# Nanobody design against ribonuclease P protein component

The target was the ribonuclease P protein component from Cytophagia.

Target sequence: MNYRLPKSERLHADKLIKELFNEGSSFFLYPFKVQFIVKKDQGSGTSEVLFSVSKKKIKKAVGRNFVKRRMREAYRLNKGLIPSTAPAMCIGLIYVSSDLMEFSEIETKIIMALKKLASIVSEN

Starting nanobody, numbered sequentially along the chain: EVQLVESGGGLVQPGGSLRLSCTASGMIRSILRMGWYRQAPGNQRELAATISSDGSTNYADSVKGRFTISRDKNTVYLQMNSLKPEDTAVYYCHLKFRDPEGVQMGYWGQGTQVTVSS

Modelled complex:
């Protein structure tokens, strides 16, 4: 099981981020808004992920960094829930709660979000 | 499960007109937005026009006054007037919809070629 989260799996291209939020798909699974694009028509590669914490909900950067670190760790440990046979995706995980949730709760919800993503991409 | 059928592209002289259409069908609970994006060779896909479920429209500056977007139920139309060579592109229908489970889905058509050449 590969638990690393290398730079190639981090979403940072400005135009792809713009497409993700404007033209992509999404669902809500508290405390996350999950944005995604399936890459199947643009050539498959490594999935890429963006982590974001709502400034409206958590105003101090220390709090946002607290949550963001836990999100990255939870994703890194659980990204294998999306099968390697599934098409690659661009994923945005946006935390929209004002609570500074502990790792175990964040991990539980990340697992649920990844399972839902796996279900969605397997239906094609 | 969801299908977009695009039509209306083709070859036209500068100053001419074309009307694109795109019909959405399948497992759609509600349509949130439909629109047209275009991609010229070597360029990135860019917005041309969108129409939201409340009827509000959004146009790229490069097409304002020349293109008109409209919608009738599950079909979106793009009336393209006063076409210029720089309008040459593949035009993609884009559908934003809510599926029966409440997921907001973005879905692209296969594209239709529009060529403006003398």
């Amino acid at each position: 099981m590969n638990y690393r989260l290398p730079k190639s799996e981090r979403l940072h291209a400005d135009k792809l981020i713009k497409e993700l939020f404007n033209e992509g798909s999404s669902f809500f699974l508290y405390p996350f808004k999950v944005q995604f694009i399936v890459k199947k028509d643009q050539g498959s590669g490594t999935s890429e992920v963006l982590f974001s914490v709502s400034k409206k909900k958590i105003k101090k950067a220390v709090g946002r960094n607290f949550v963001k670190r836990r999100m990255r760790e939870a994703y890194r440990l659980n990204k294998g829930l999306i099968p390697s046979t599934a098409p690659a995706m661009c994923i945005g995980l946006i935390y929209v709660s004002s609570d500074l949730m502990e790792f175990s709760e964040i991990e539980t919800k990340i697992i649920m979000a990844l399972k839902k993503l796996a279900s969605i991409v397997s239906e094609n | 499960e969801v299908q977009l059928v695009e039509s209306g592209g083709g070859l036209v002289q500068p100053g001419g007109s074309l009307r694109l259409s795109c019909t959405a069908s399948g497992m759609i609970r509600s349509i949130l937005r439909m629109g047209w994006y275009r991609q010229a060779p070597g360029n990135q896909r860019e917005l041309a026009a969108t129409i939201s479920s409340d009827g509000s429209t959004n146009y790229a500056d490069s097409v304002k006054g020349r293109f008109t977007i409209s919608r009738d139920k599950n079909t979106v139309y793009l009336q393209m007037n006063s076409l210029k060579p720089e309008d040459t592109a593949v035009y993609y229908c884009h559908l934003k919809f809510r599926d029966p489970e409440g997921v907001q889905m973005g879905y692209w058509g296969q594209g239709t070629q529009v060529t403006v050449s003398s």

All structures and binding outcomes described here were computed by a model, and none was measured.

Trial 1. The first template, meaning the best design so far, was the starting nanobody. It received V103L and G106T in CDR3. V103 had packed against target F27, F36 and I120, and the backbone of G106 had hydrogen-bonded to target S25. The pair was predicted to diminish binding sharply and was dropped. The model could not place the variant reliably; either larger side chain may have crowded the interface.

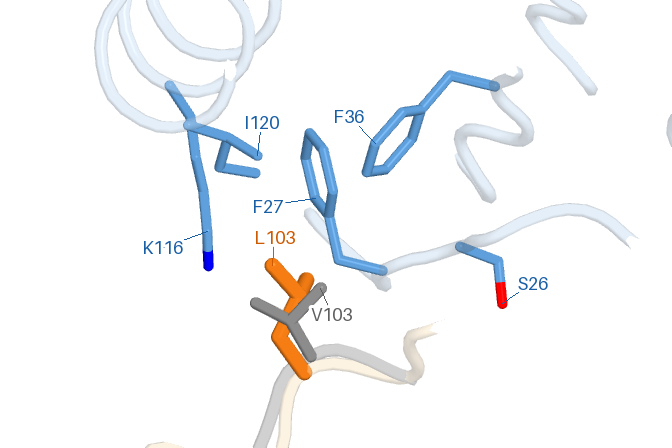
V103L overlaid on the earlier pose near target F27, F36 and I120, with the old side chain gray, the new one orange and target residues blue. These views use one predicted model apiece and draw its polar contacts as dashes; a bond that most other predictions lack is treated as absent in the text.

Trial 2. L32I in CDR1 was combined with Q104S and M105L in CDR3. L32 had no lasting target contact, Q104 shared a backbone hydrogen bond with target S26, and M105 grazed target S25, F36 and I120. By the model, this variant was far less likely to bind, and the template stood. No dependable pose emerged. Branched leucine may have fitted less well than flexible methionine, though no replacement was isolated.

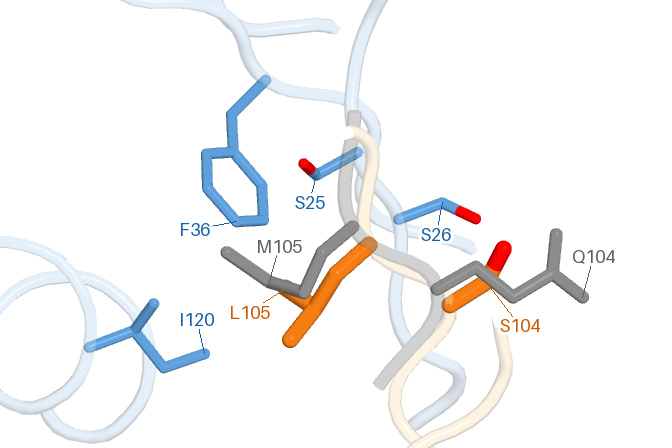
Q104S and M105L with target S25, S26, F36 and I120.

Trial 3. R33S changed a CDR1 arginine that hydrogen-bonded to the backbone of target N22, while G106V changed the glycine bonded to target S25. Together they were predicted to diminish binding and were not kept. The nanobody adopted a different pose, with S33 making no regular contact and V106 pairing its backbone with target S26. Valine may have been awkward in the space that glycine had occupied.

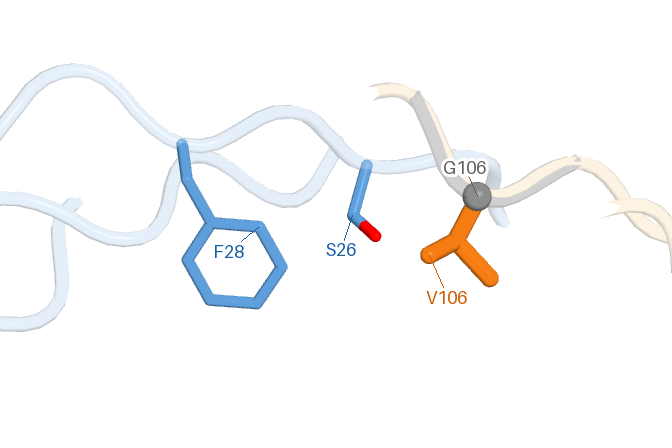
G106V near target S26 and F28, with the old binder overlaid on the new pose.

Trial 4. P100R and E101G replaced neighboring CDR3 residues, neither of which touched the target consistently. The model rated the variant more likely to bind, and it became the template. R100 still had no settled partner, and G101 only brushed target K116. These contacts explained little, although exchanging proline and introducing glycine could have let the loop settle more comfortably.

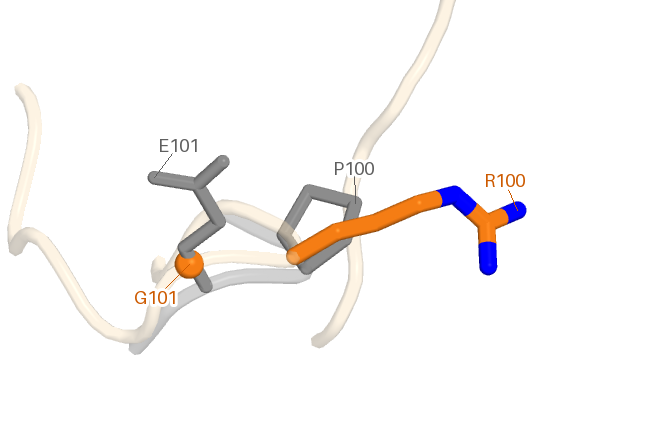
E101G and P100R, with no target residue near enough to be drawn.

Trial 5. H94K and V103L were made in CDR3. H94 had rested against target E23 and hydrogen-bonded to its backbone, while V103 lay against target F27, F36 and I120. Predicted binding fell steeply, so both were discarded. The variant's placement was uncertain. Lysine could in principle pair with glutamate, but it lacks histidine's flat packing surface; V103L, shared with trial 1, was also a suspect.

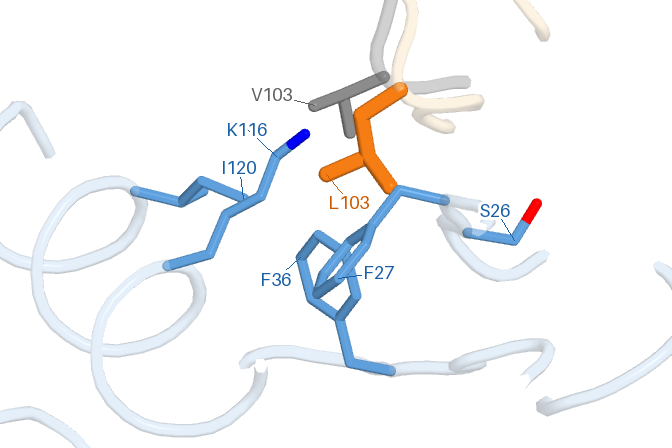
V103L overlaid on the earlier pose beside target F27, F36, K116 and I120.

Trial 6. Tyrosines entered CDR1 and CDR3 through R33Y and G101Y. R33 had bonded to the backbone of target N22, and G101 had lightly touched target K116. This combination was much less likely to bind, by the model, and was set aside. Without a trustworthy pose the cause remained open, but tyrosine is bulky and cannot readily adopt all of glycine's backbone angles.

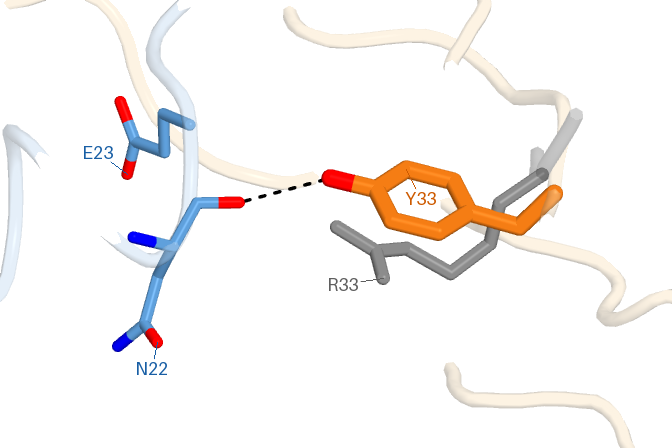
R33Y with target N22 and E23.

Trial 7. Q104V and M105L altered the CDR3 residues that, respectively, paired with the backbone of target S26 and packed against target F36. They were predicted to diminish binding greatly, leaving the template unchanged. The model found no convincing arrangement. M105L had also appeared in trial 2, suggesting a preference for methionine, but position 104 had changed both times too.

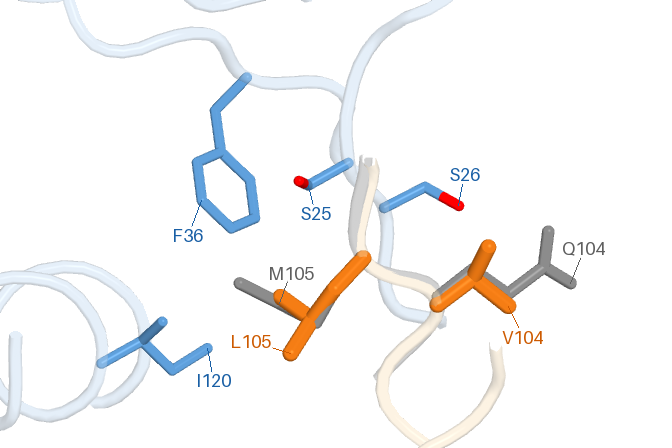
Q104V and M105L with target S25, S26, F36 and I120.

Trial 8. S30G in CDR1 accompanied D99M and Q104E in CDR3. Of the old residues, only Q104 had a steady contact, its backbone bond to target S26. The set was predicted to boost binding and was carried forward. E104 kept that bond, while G30 and M99 found no stable partners. Binder G101 gained a backbone hydrogen bond to target K116, and V103 stopped packing on target F36. A small adjustment of the loop may have accounted for the gain.

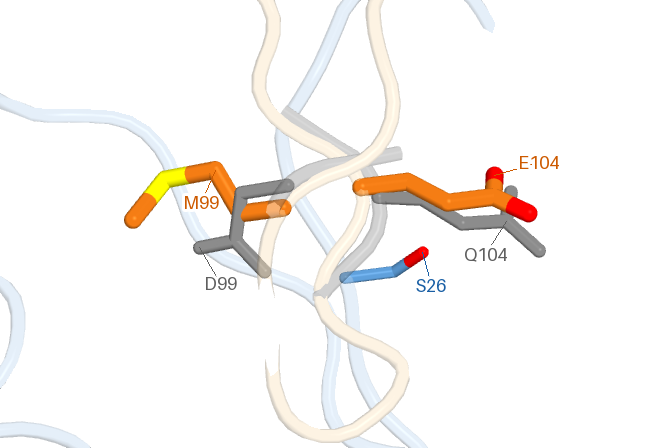
Q104E and D99M with target S26.

Trial 9. R33I and G101K replaced the arginine bonded to the backbone of target N22 and the glycine whose backbone bonded to target K116. Predicted binding was essentially unchanged, and the template was retained. Neither new residue held a contact, but binder M99 now packed against target E123. Either the lost bonds contributed little or the new packing made up for them.

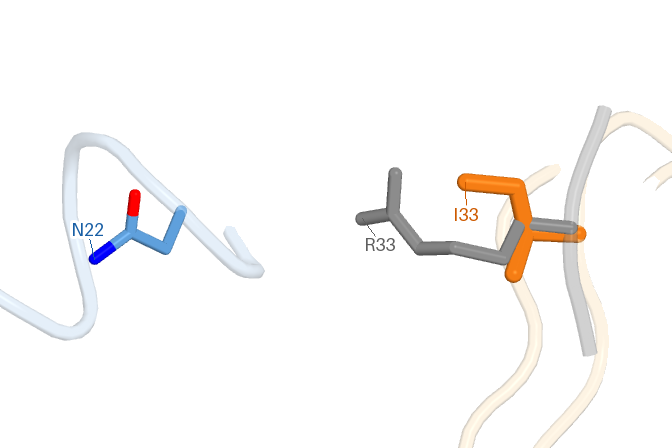
R33I with target N22.

Trial 10. K96L and G106L put leucines into CDR3. K96 had hydrogen-bonded to the backbone of target G24, and G106 to target S25. The model judged binding far less likely, and neither replacement was kept. No reliable complex was obtained. Leucine's side chain cannot donate a hydrogen bond as lysine's does, and at position 106 it may have been too large.

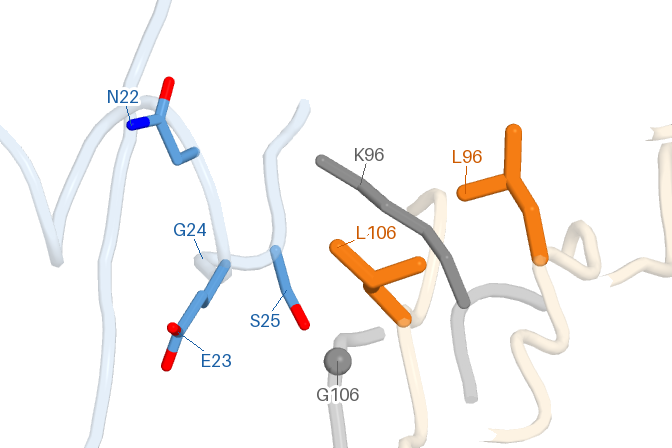
G106L and K96L with target N22, E23, G24 and S25.

Trial 11. S52N in CDR2 and F97A in CDR3 changed residues with no persistent target contact. The replacements were predicted to boost binding, giving a new template. Neither new residue engaged the target, and binder framework residue R45 came close to target K40, a normally unfavorable meeting of positive charges. The contacts did not explain the improvement.

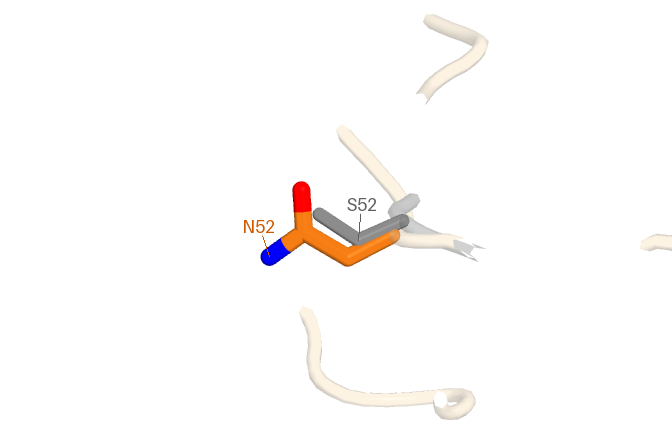
S52N, with no target residue within drawing range.

Trial 12. V103M, E104T and G106T were introduced in CDR3, where the old residues had contacted target I120, S26 and S25, respectively. A large loss of binding was predicted, and the template stayed. M103 packed against target K116 and I120, and T104 preserved the backbone pairing. T106 kept the S25 bond, packed on target E23 and bonded to the backbone of target E23 and G24. However, binder H94 lost its hold on E23, and K96 its bond to G24. Threonine may have displaced its neighbors, so that new contacts came at the expense of established ones.

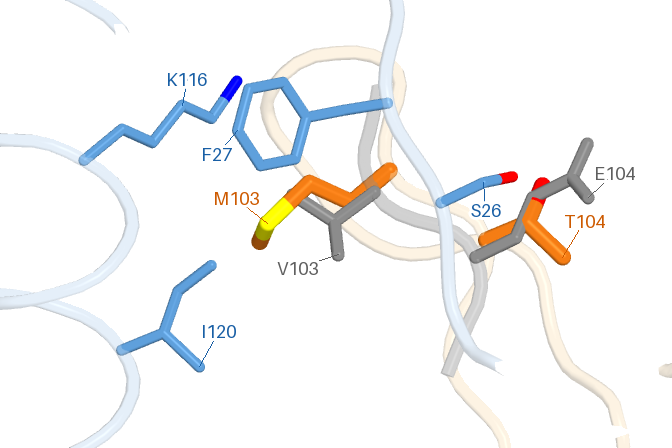
V103M and E104T with target S26, F27, K116 and I120.

Trial 13. R33T in CDR1 joined K96H and G106Y in CDR3. The old residues had hydrogen-bonded to target N22, G24 and S25, respectively. By the model, the variant was much less likely to bind, and it was abandoned. Its position on the target could not be established. Histidine has less reach than lysine, and tyrosine at 106 probably needed more room than was available.

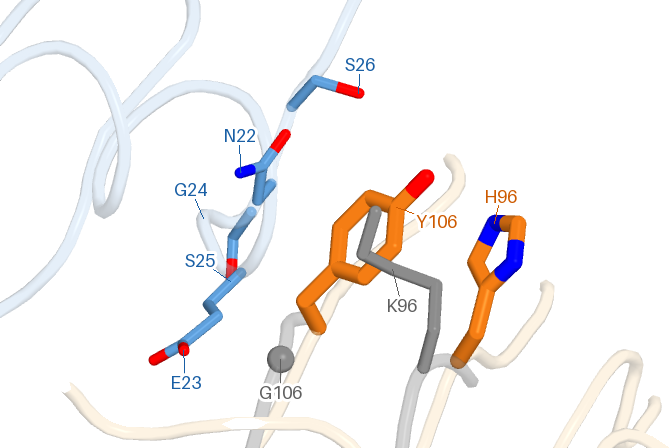
G106Y and K96H along target N22 through S26.

Trial 14. H94Y and G106S were paired in CDR3. H94 had packed on target E23 and bonded to its backbone, and G106 had bonded to target S25. The pair was predicted to boost binding and entered the template. Y94 preserved both kinds of contact, while S106 kept the S25 bond and added hydrogen bonds to the backbone of target E23 and G24. Binder R45 no longer sat near target K40, and M105 lost packing on target S25. Serine, lacking threonine's methyl group, plausibly supplied a hydroxyl without crowding, although its effect was not separated from tyrosine's.

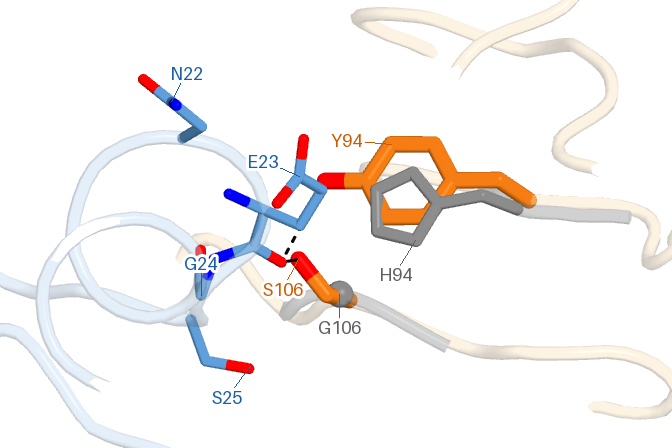
G106S and H94Y with target N22, E23, G24 and S25.

Trial 15. R33G in CDR1 came with G102A and E104Q in CDR3. R33 by now only skimmed target N22, G102 lightly touched target S26 and F27, and E104 paired with the backbone of S26. The model made this variant less likely to bind, so it was not adopted. G33 had no regular contact, while A102 and Q104 behaved like their predecessors. So small a contact change left the decline unexplained; altered loop flexibility was one possibility.

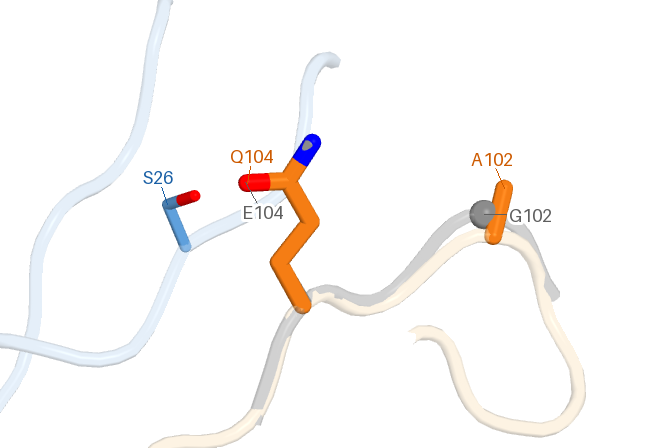
E104Q and G102A with target S26.

Trial 16. CDR3 received Y94L, G101Y and S106E. Y94 had engaged target E23, G101 had bonded to target K116, and S106 had bonded to target E23, G24 and S25. These replacements were predicted to diminish binding severely and were rejected. The model settled on no credible pose. Glutamate at 106 may have been too large or repelled by target E23, but the lost ring at 94 and the added ring at 101 were also possible causes.

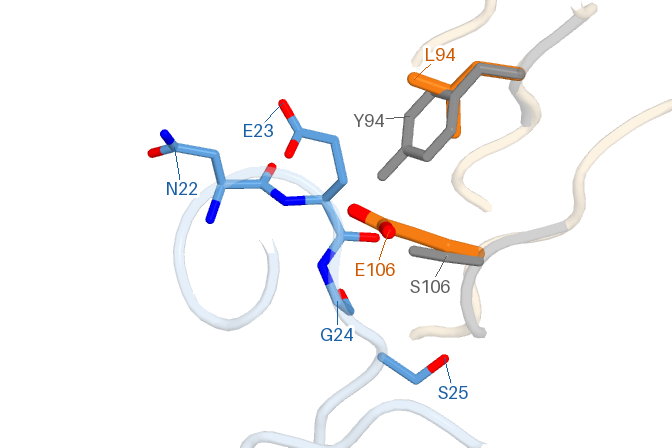
S106E and Y94L overlaid on the earlier pose near target N22 through S25.

Trial 17. Y94F and E104Q changed the CDR3 tyrosine that packed on and bonded to target E23, and the glutamate paired with the backbone of target S26. The variant was about as likely to bind, by the model, and the template remained. F94 kept the packing without the hydrogen bond, and Q104 kept the backbone pairing. This suggested that the ring at 94 mattered more than its hydroxyl, and that position 104 did not need a charge.

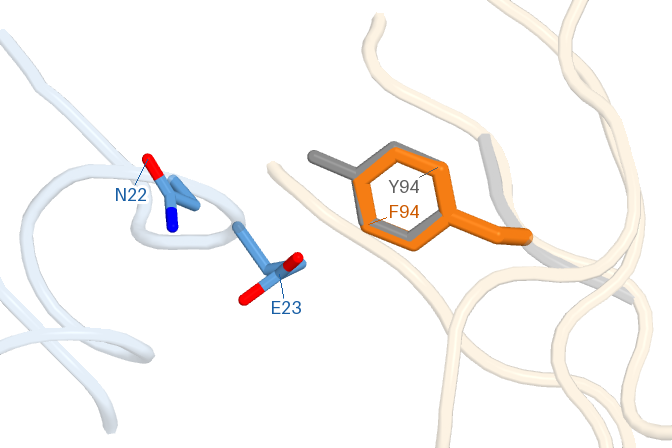
Y94F with target N22 and E23.

Trial 18. R33K in CDR1 and V103A in CDR3 replaced an arginine grazing target N22 and a valine packed against target I120. Predicted binding dropped sharply, and the template was kept. K33 still grazed N22, but A103 lost the I120 packing and only brushed target S26 and F27. Binder G101 lost its bond to target K116, while M105 gained packing on target S25. Since position 33 had accepted isoleucine in trial 9, the shortened side chain at 103 was the likelier cause.

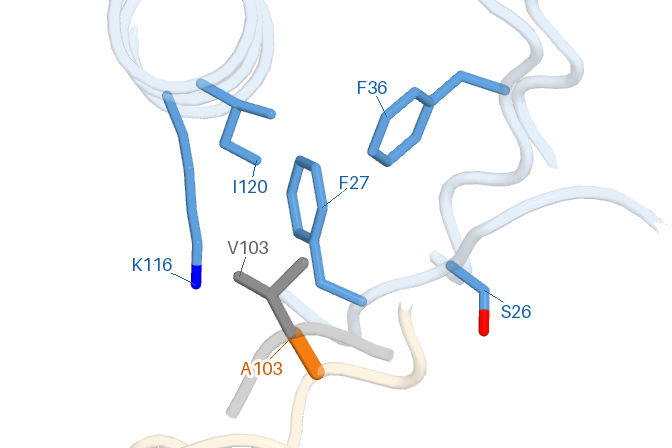
V103A with target S26, F27, F36, K116 and I120.

The best design was the template from trial 14, carrying S30G, S52N, H94Y, F97A, D99M, P100R, E101G, Q104E and G106S. It was far more likely to bind than the starting nanobody, by the model, and its interface was predicted with confidence.

Final sequence: EVQLVESGGGLVQPGGSLRLSCTASGMIRGILRMGWYRQAPGNQRELAATINSDGSTNYADSVKGRFTISRDKNTVYLQMNSLKPEDTAVYYCYLKARMRGGVEMSYWGQGTQVTVSS

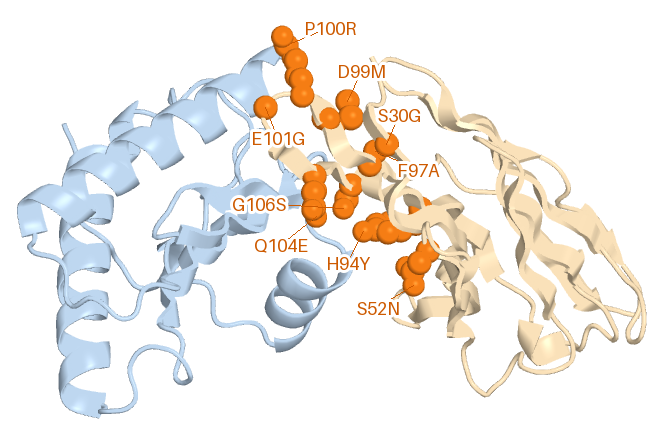
The final complex, with the target pale blue, the binder pale orange and the side chains that differ from the start as orange spheres.

The predictions favored a binder that gripped the target's E23 to S26 segment, largely through its backbone. This called for an aromatic ring at binder position 94, lysine at 96 to reach target G24, and a small hydrogen-bonding serine at 106. Glutamate or glutamine at 104 supported backbone pairing with target S26. Binder framework residues Y37 and W108 packed around target E23, with Y37 also hydrogen-bonding to it.

Beside this polar segment, the model favored hydrophobic side chains: binder V103 against target I120, and M105 against target F36 and I120. In the final complex, binder R45 and R100 formed salt bridges with target E19 and E123, Q44 packed on target K15, and the backbone of G101 bonded to target K116, although that bond appeared dispensable.

The predictions argued against anything larger than serine at 106, replacing V103 or K96, leucine at 105, tyrosine at 101, and losing the ring at 94. Because every trial combined replacements, these preferences were inferences from recurring patterns. Overall, the model favored close-fitting hydrophobic residues on target F36 and I120, with compact polar and aromatic contacts around target E23.